Target, a bacterial ferrous iron transporter FeoA-like domain-containing protein: MADAVGPLENPLAEIPAGRRVRITGYRGGRMLRARLLAMGLNLGREVEVIQNNRGLIIVGINGGRVALGRGISQKILAEPVVPLLPDPRSG

Starting minibinder, 70 residues: PSPREREINRLLMRILYVQDRAMKNGLTLSDVKDEIEALLAELRPLAPNVKPFIDDDEGIIIVITIPAAQ

The predicted pose of the binder on its target:
């Protein structure tokens, strides 16, 4: 749940395409953090990594895309979103 | 993905690559500004709410809204 301990936080730059992750932290200072918040990349935001070309990242957010240069993608920390869909079939 | 979504992703990656290349070569964003602006101009008809943040020190963030999938 929200209290999961020691999730494998990784820089967004290291997360492969196809993964769904949640932003958990930033390696930058307050100014970068404020900018990311203003652009919708707040703590707890769930994103899908659409493309990752050696740290040049495109993520999907609900109804949109966010493109991030290599320097910024290394400064955003995220953890895997664990799907709560344990049943492989509906039956 | 739709042809529009593929083109959006392609243009976004091209913009990121322009900045990445400039930084590798010791250039500033001013040195490649026209190239980035041209790519943003190609992007805007595909995504009506393009919000770029481009900074020499922090790099590039571009946020866009994509119309609902068909």
């Amino acid at each position: 749940m929200a209290d999961a301990v020691g999730p494998l936080e990784n820089p967004l730059a290291e997360i492969p395409a196809g993964r769904r992750v949640r932003i958990t932290g930033y390696r930058g200072g307050r100014m970068l953090r404020a900018r990311l918040l203003a652009m919708g990349l707040n703590l707890g935001r769930e994103v899908e990594v659409i493309q990752n070309n050696r740290g040049l990242i495109i993520v999907g957010i609900n109804g949109g895309r966010v493109a991030l240069g290599r320097g910024i993608s290394q400064k955003i920390l995220a953890e895997p979103v664990v799907p709560l869909l344990p049943d492989p079939r509906s039956g | 993905p739709s042809p529009r979504e593929r083109e959006i992703n392609r243009l976004l990656m091209r913009i990121l690559y322009v900045q990445d290349r400039a930084m590798k070569n010791g250039l500033t964003l001013s040195d490649v500004k026209d190239e980035i602006e041209a790519l943003l101009a190609e992007l805007r008809p595909l995504a009506p709410n393009v919000k770029p943040f481009i900074d020499d020190d922090e790099g590039i963030i571009i946020v866009i809204t994509i119309p609902a999938a068909q």

The site centered on an exposed strand edge of the target. Binder I60, I62, I64 and I66, in and just beyond strand 2, formed backbone hydrogen bonds with target G69, A67, R65 and G63, respectively. On one side, binder helix 1 covered target L56, I58 and A67, with salt bridges from its E5 to R65 and its D20 to R70. On the other, the binder's strands met a helical surface containing target L32, R35, M39 and I72. All structures and binding outcomes here were computed, not measured.

The starting design was the first template. According to the structural model, M13Q/L16F/F53D greatly decreased binding. In the binder helix, M13 had touched target Q51, N53, L56 and I58, whereas glutamine retained only L56. F16 kept leucine's partners and reached target G69. On strand 1, D53 formed a salt bridge with target R35, but elsewhere binder N9 lost its hydrogen bond to R65. No single change could be blamed.

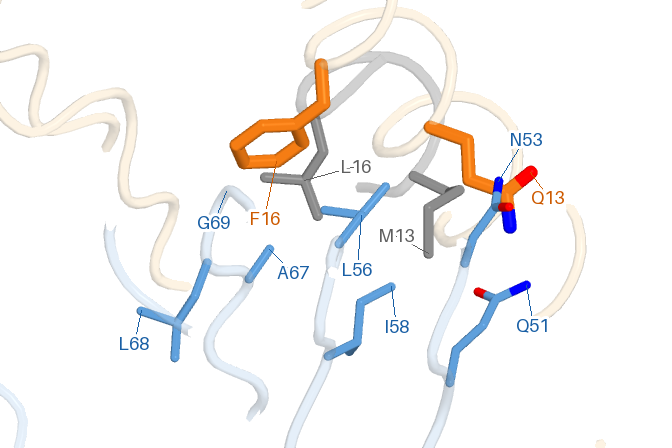
L16F and M13Q near target Q51, L56, I58 and A67, with old side chains gray, new ones orange and target residues blue. Here and below, any dashes link polar atoms that lie close in one sampled model; some don't hold up in repeat predictions, and the text doesn't count them.

With L12A/E58F, predicted binding held about steady. Shortening helix residue 12 gave up most of its packing against target I58, R65 and A67. On strand 2, F58 kept target L32 and added packing and a backbone hydrogen bond with I72. Gain and loss may have cancelled, and the template stayed.

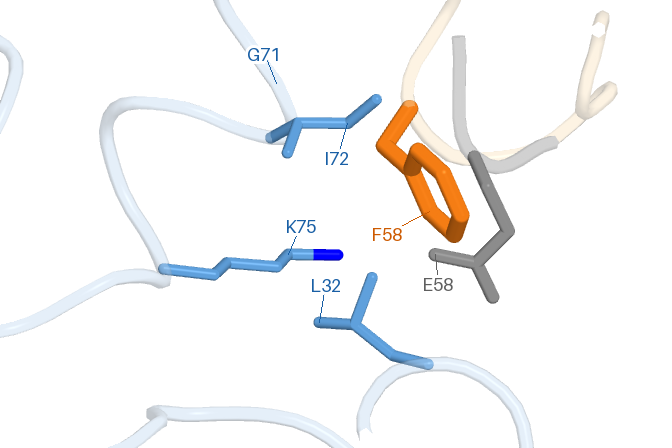
E58F beside target L32, G71, I72 and K75.

For this binder, V63L/I64M was predicted to be roughly neutral. On strand 2, L63 kept target M39 but let go of V66, while M64 met target R65 much as isoleucine had. These hydrophobic exchanges preserved the strand pairing and were not adopted.

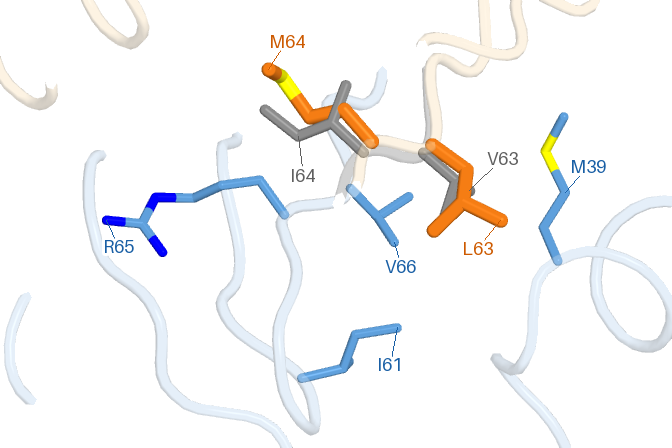
V63L and I64M near target M39, R65 and V66.

The modelled interaction of the L16Y/I64L mutant lost much strength against the template. Y16 remained among target L56, A67 and L68 and hydrogen-bonded to the A67 backbone, but binder N9, M13 and D20 each lost contact with a partner. The larger ring may have displaced the helix, although L64 also stopped packing against target R65.

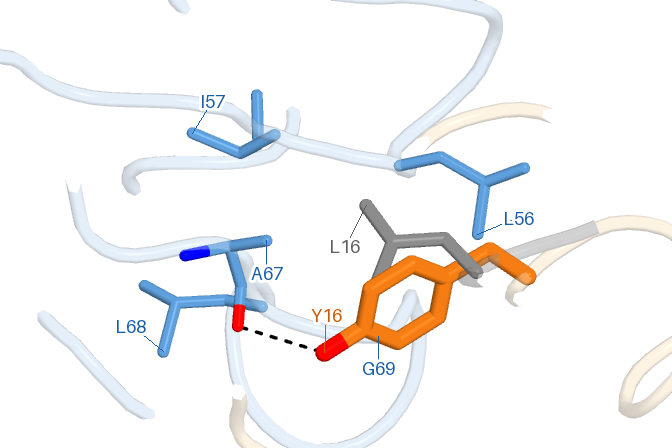
L16Y among target L56, A67, L68 and G69.

K51D/V63K was computed to be favorable for binding. Like valine, K63 lay against target M39 and V66, but it also hydrogen-bonded to the M39 backbone. Lysine plausibly suited this spot because its hydrocarbon stem can pack while its amine reaches a carbonyl. Binder residue 51, on strand 1, only grazed M39 before and after, though its contribution was not isolated. This mutant became the template.

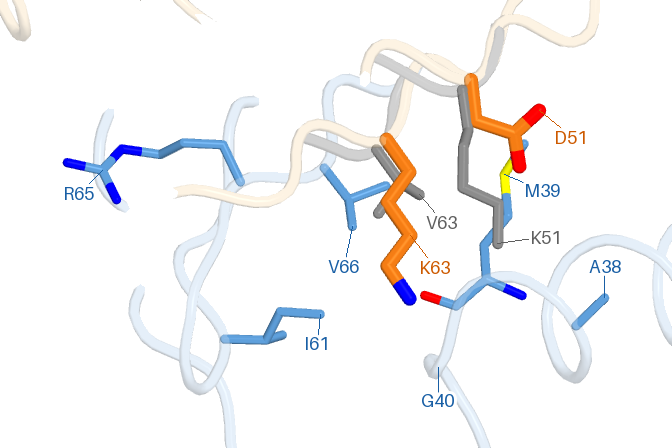
V63K and K51D near target A38, M39, G40 and V66.

In the structural model, I60T/T65N left binding essentially unaffected. T60 preserved the backbone hydrogen bond to target G69, and residue 65 still only skimmed target G63 and G64. Neither of these strand 2 side chains seemed to contribute much, and neither change was kept.

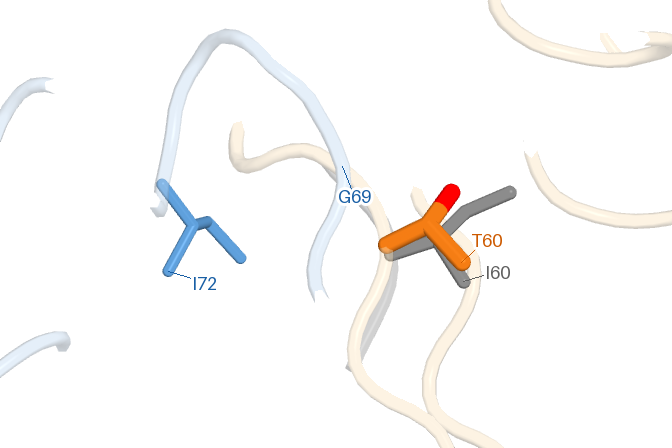
I60T beside target G69 and I72.

With F53W/I66F, computed binding stayed about level. Binder F53 had rested on target R35, and tryptophan extended to L32 and I72. In the loop after strand 2, F66 kept its backbone bond and spread from target G64 onto G63 and R65. The added contacts brought no clear benefit, so the template stood.

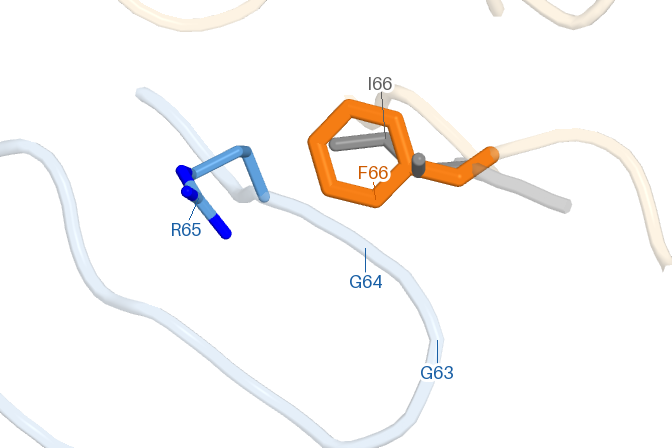
I66F alongside target G63, G64 and R65.

For this binder, E5Y/I64Q was predicted to hinder binding. Helix residue 5 exchanged its salt bridge with target R65 for packing and a backbone hydrogen bond, while Q64 added a hydrogen bond to the same arginine. Neutral partners may have been a poor substitute for a negative charge here.

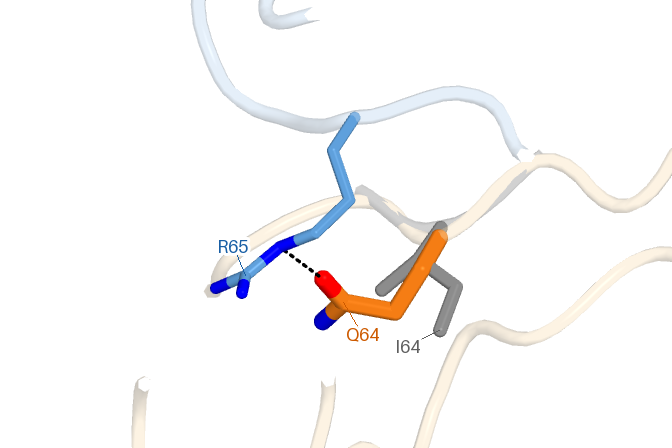
I64Q next to target R65.

The predicted interaction of the N9D/F53W/I64V mutant gained strength over the template. Helix residue 9 kept its contact with target I58 and, as aspartate, took over the R65 salt bridge from binder E5. W53 again spanned target L32, R35 and I72, and V64 maintained the strand pairing. Since F53W had appeared in a neutral mutant, the relocated salt bridge was an attractive but unproven explanation. All three changes were carried forward.

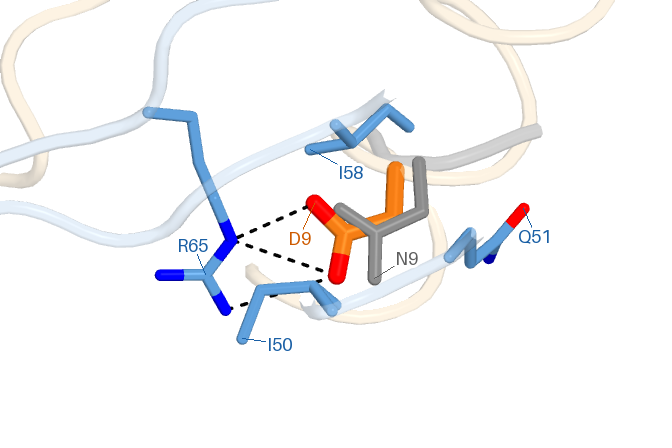
N9D near target I50, Q51, I58 and R65.

L16Y/K63R was strongly unfavorable for modelled binding. R63 reproduced lysine's contacts with target M39 and V66. Y16 added hydrogen bonds to the backbone of target A67 and L68, yet binder L12 came away from R65 and binder D20 from L56. Again, an aromatic ring at position 16 seemed to disturb the seating of the helix.

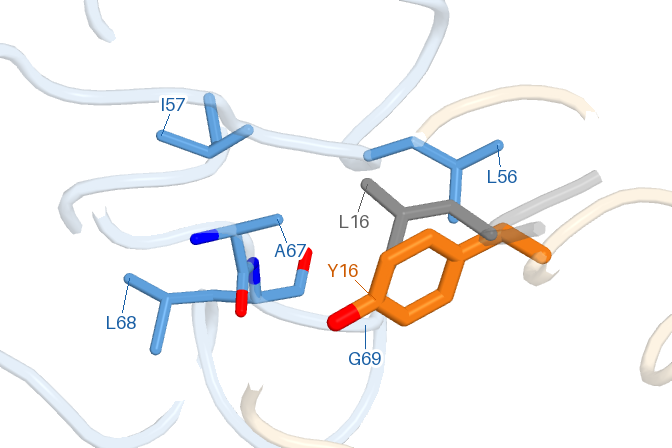
L16Y with target L56, I57, A67, L68 and G69.

According to the model, G59Y/I66Q decreased binding. On strand 2, Y59 reached target G71, I72 and K75, where glycine had only brushed I72, but its binder neighbors E58 and I61 lost packing. Q66 gave up both the backbone bond to target G63 and the contact with G64 and R65. Disruption at either end of the strand could have been responsible.

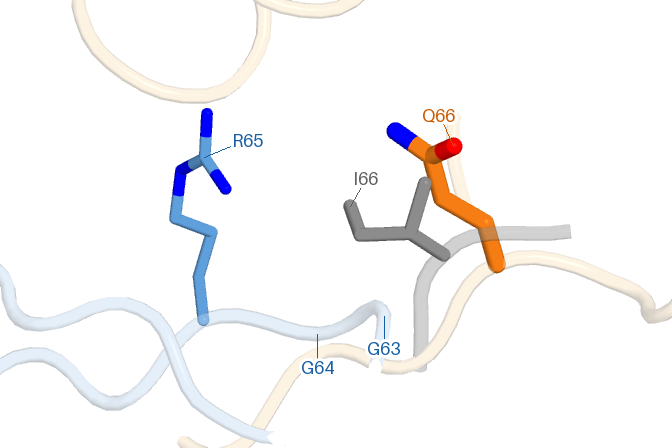
I66Q beside target G63, G64 and R65.

With D9V/I66V, predicted binding was little changed. V66 did what isoleucine had done, while V9 retained target I58 but lost the salt bridge to R65. The contacts did not explain why this cost so little, and the result cautioned against crediting D9 alone for the earlier gain. The template was retained.

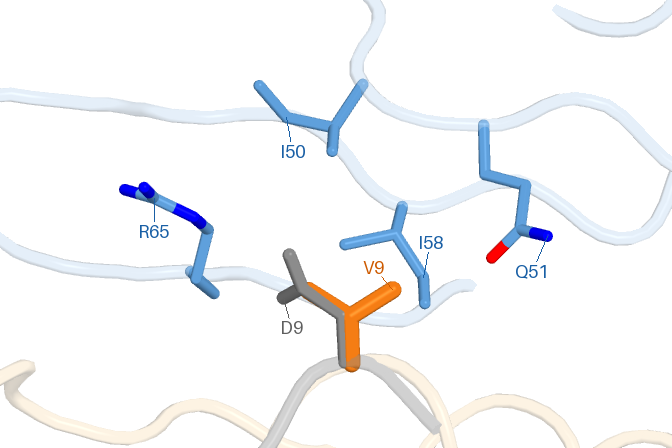
D9V near target I50, Q51, I58 and R65.

For this binder, L12F/E58W hindered computed binding. F12 touched the same target residues as leucine, I58, R65 and A67. Binder E58 had lain against target L32 and I72 and paired with K75, whereas tryptophan found no stable contact. That loss was a likely cause, though crowding by F12 could not be excluded.

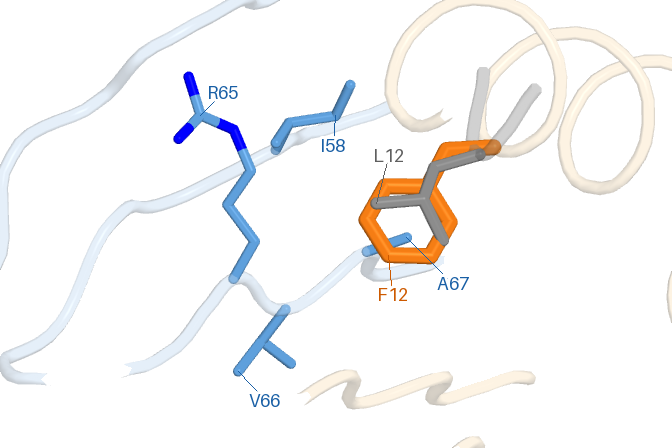
L12F against target I58, R65, V66 and A67.

The modelled interaction of the E5A/M13V/L16K mutant was far weaker than the template's. Binder E5 had little contact left to lose, but V13 scarcely reached the surface that methionine had covered. K16 hydrogen-bonded to the backbone of target L56 while abandoning A67 and L68, and the salt bridge from binder D20 to target R70 disappeared. Shortening one central side chain and charging another probably undid the helix's hydrophobic packing.

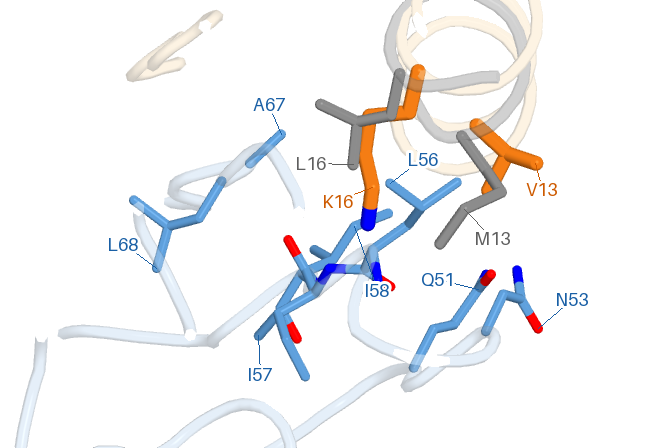
L16K and M13V near target Q51, L56, I58, A67 and L68.

Y17R/I62V had no clear effect on predicted binding. Helix residue 17 remained on the fringe near target L56, and V62 kept the backbone hydrogen bond to target A67, as one might expect when one β-branched residue replaces another in a strand. Neither change was adopted.

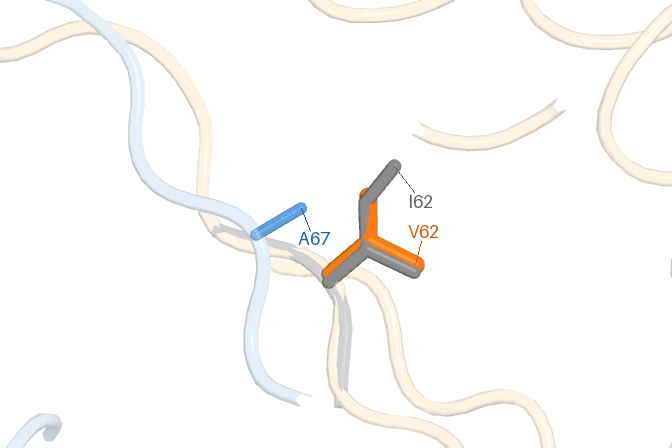
I62V beside target A67.

According to the structural model, P1S/P52V increased binding. Binder residue 1 made no lasting target contact in either form, and V52 only grazed target M39. Binder D51 now settled against M39, while K63 lost its hydrogen bond there. These contacts did not readily explain the gain, though removing a proline may have eased the geometry of strand 1. This mutant became the template.

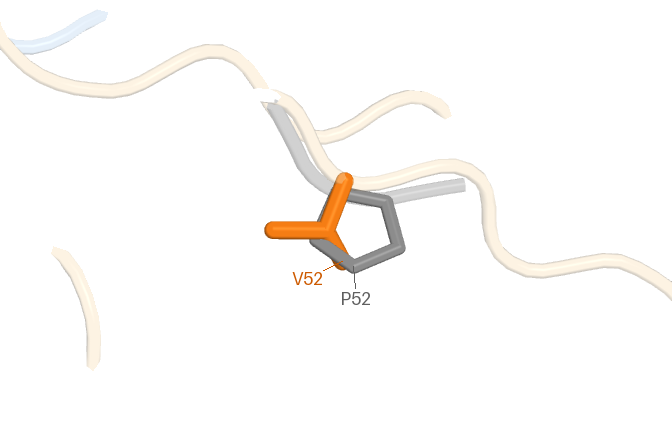
P52V, with no target residue close enough to be drawn.

With Y17E/T65I/I66F, computed binding held roughly steady. E17 gained a hydrogen bond to target N53, I65 stayed peripheral, and F66 added packing on target G63. Binder L12 lost contact with target I58, perhaps offsetting these additions, and the changes were not kept.

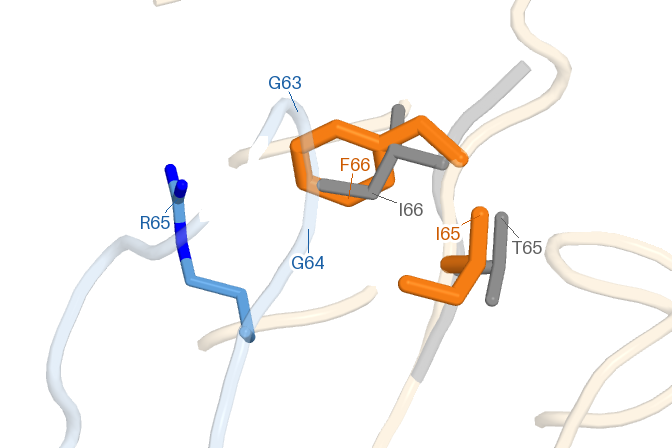
I66F and T65I near target G63, G64 and R65.

The best design overall carried P1S/N9D/K51D/P52V/F53W/V63K/I64V and was predicted to bind far better than the start, with a confidently modelled interface: SSPREREIDRLLMRILYVQDRAMKNGLTLSDVKDEIEALLAELRPLAPNVDVWIDDDEGIIIKVTIPAAQ

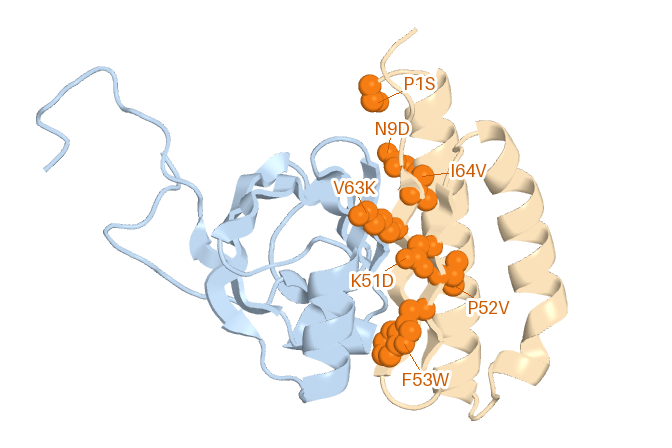
The final complex, with the target pale blue, the binder pale orange and side chains that differ from the start as orange spheres.

The predictions favored a binder that paired its backbone with the target's strand edge through positions 60, 62, 64 and 66. Side chains there had some freedom: T60, V62, M64 or V64, and V66 or F66 were all tolerated, whereas glutamine at 64 or 66 appeared only in weaker mutants. Toward the target's helices, the favored binder had hydrophobic I61 against M39, a long K63 beside it, an aromatic residue at 53 over R35, and E58 near K75. Binder D51 and V52 also belonged to the preferred combination, though each arrived with another change.

On the binder helix, the predictions favored aliphatic L12, long M13 and leucine at 16 over the target's L56, I58 and A67 patch. Acidic residues flanked them to face target R65 and R70, although D9 was replaceable by valine. The clearest thing to avoid was an aromatic residue or lysine at binder position 16. Every mutant carrying one, always alongside other changes, had much weaker predicted binding, even when the new side chain added hydrogen bonds.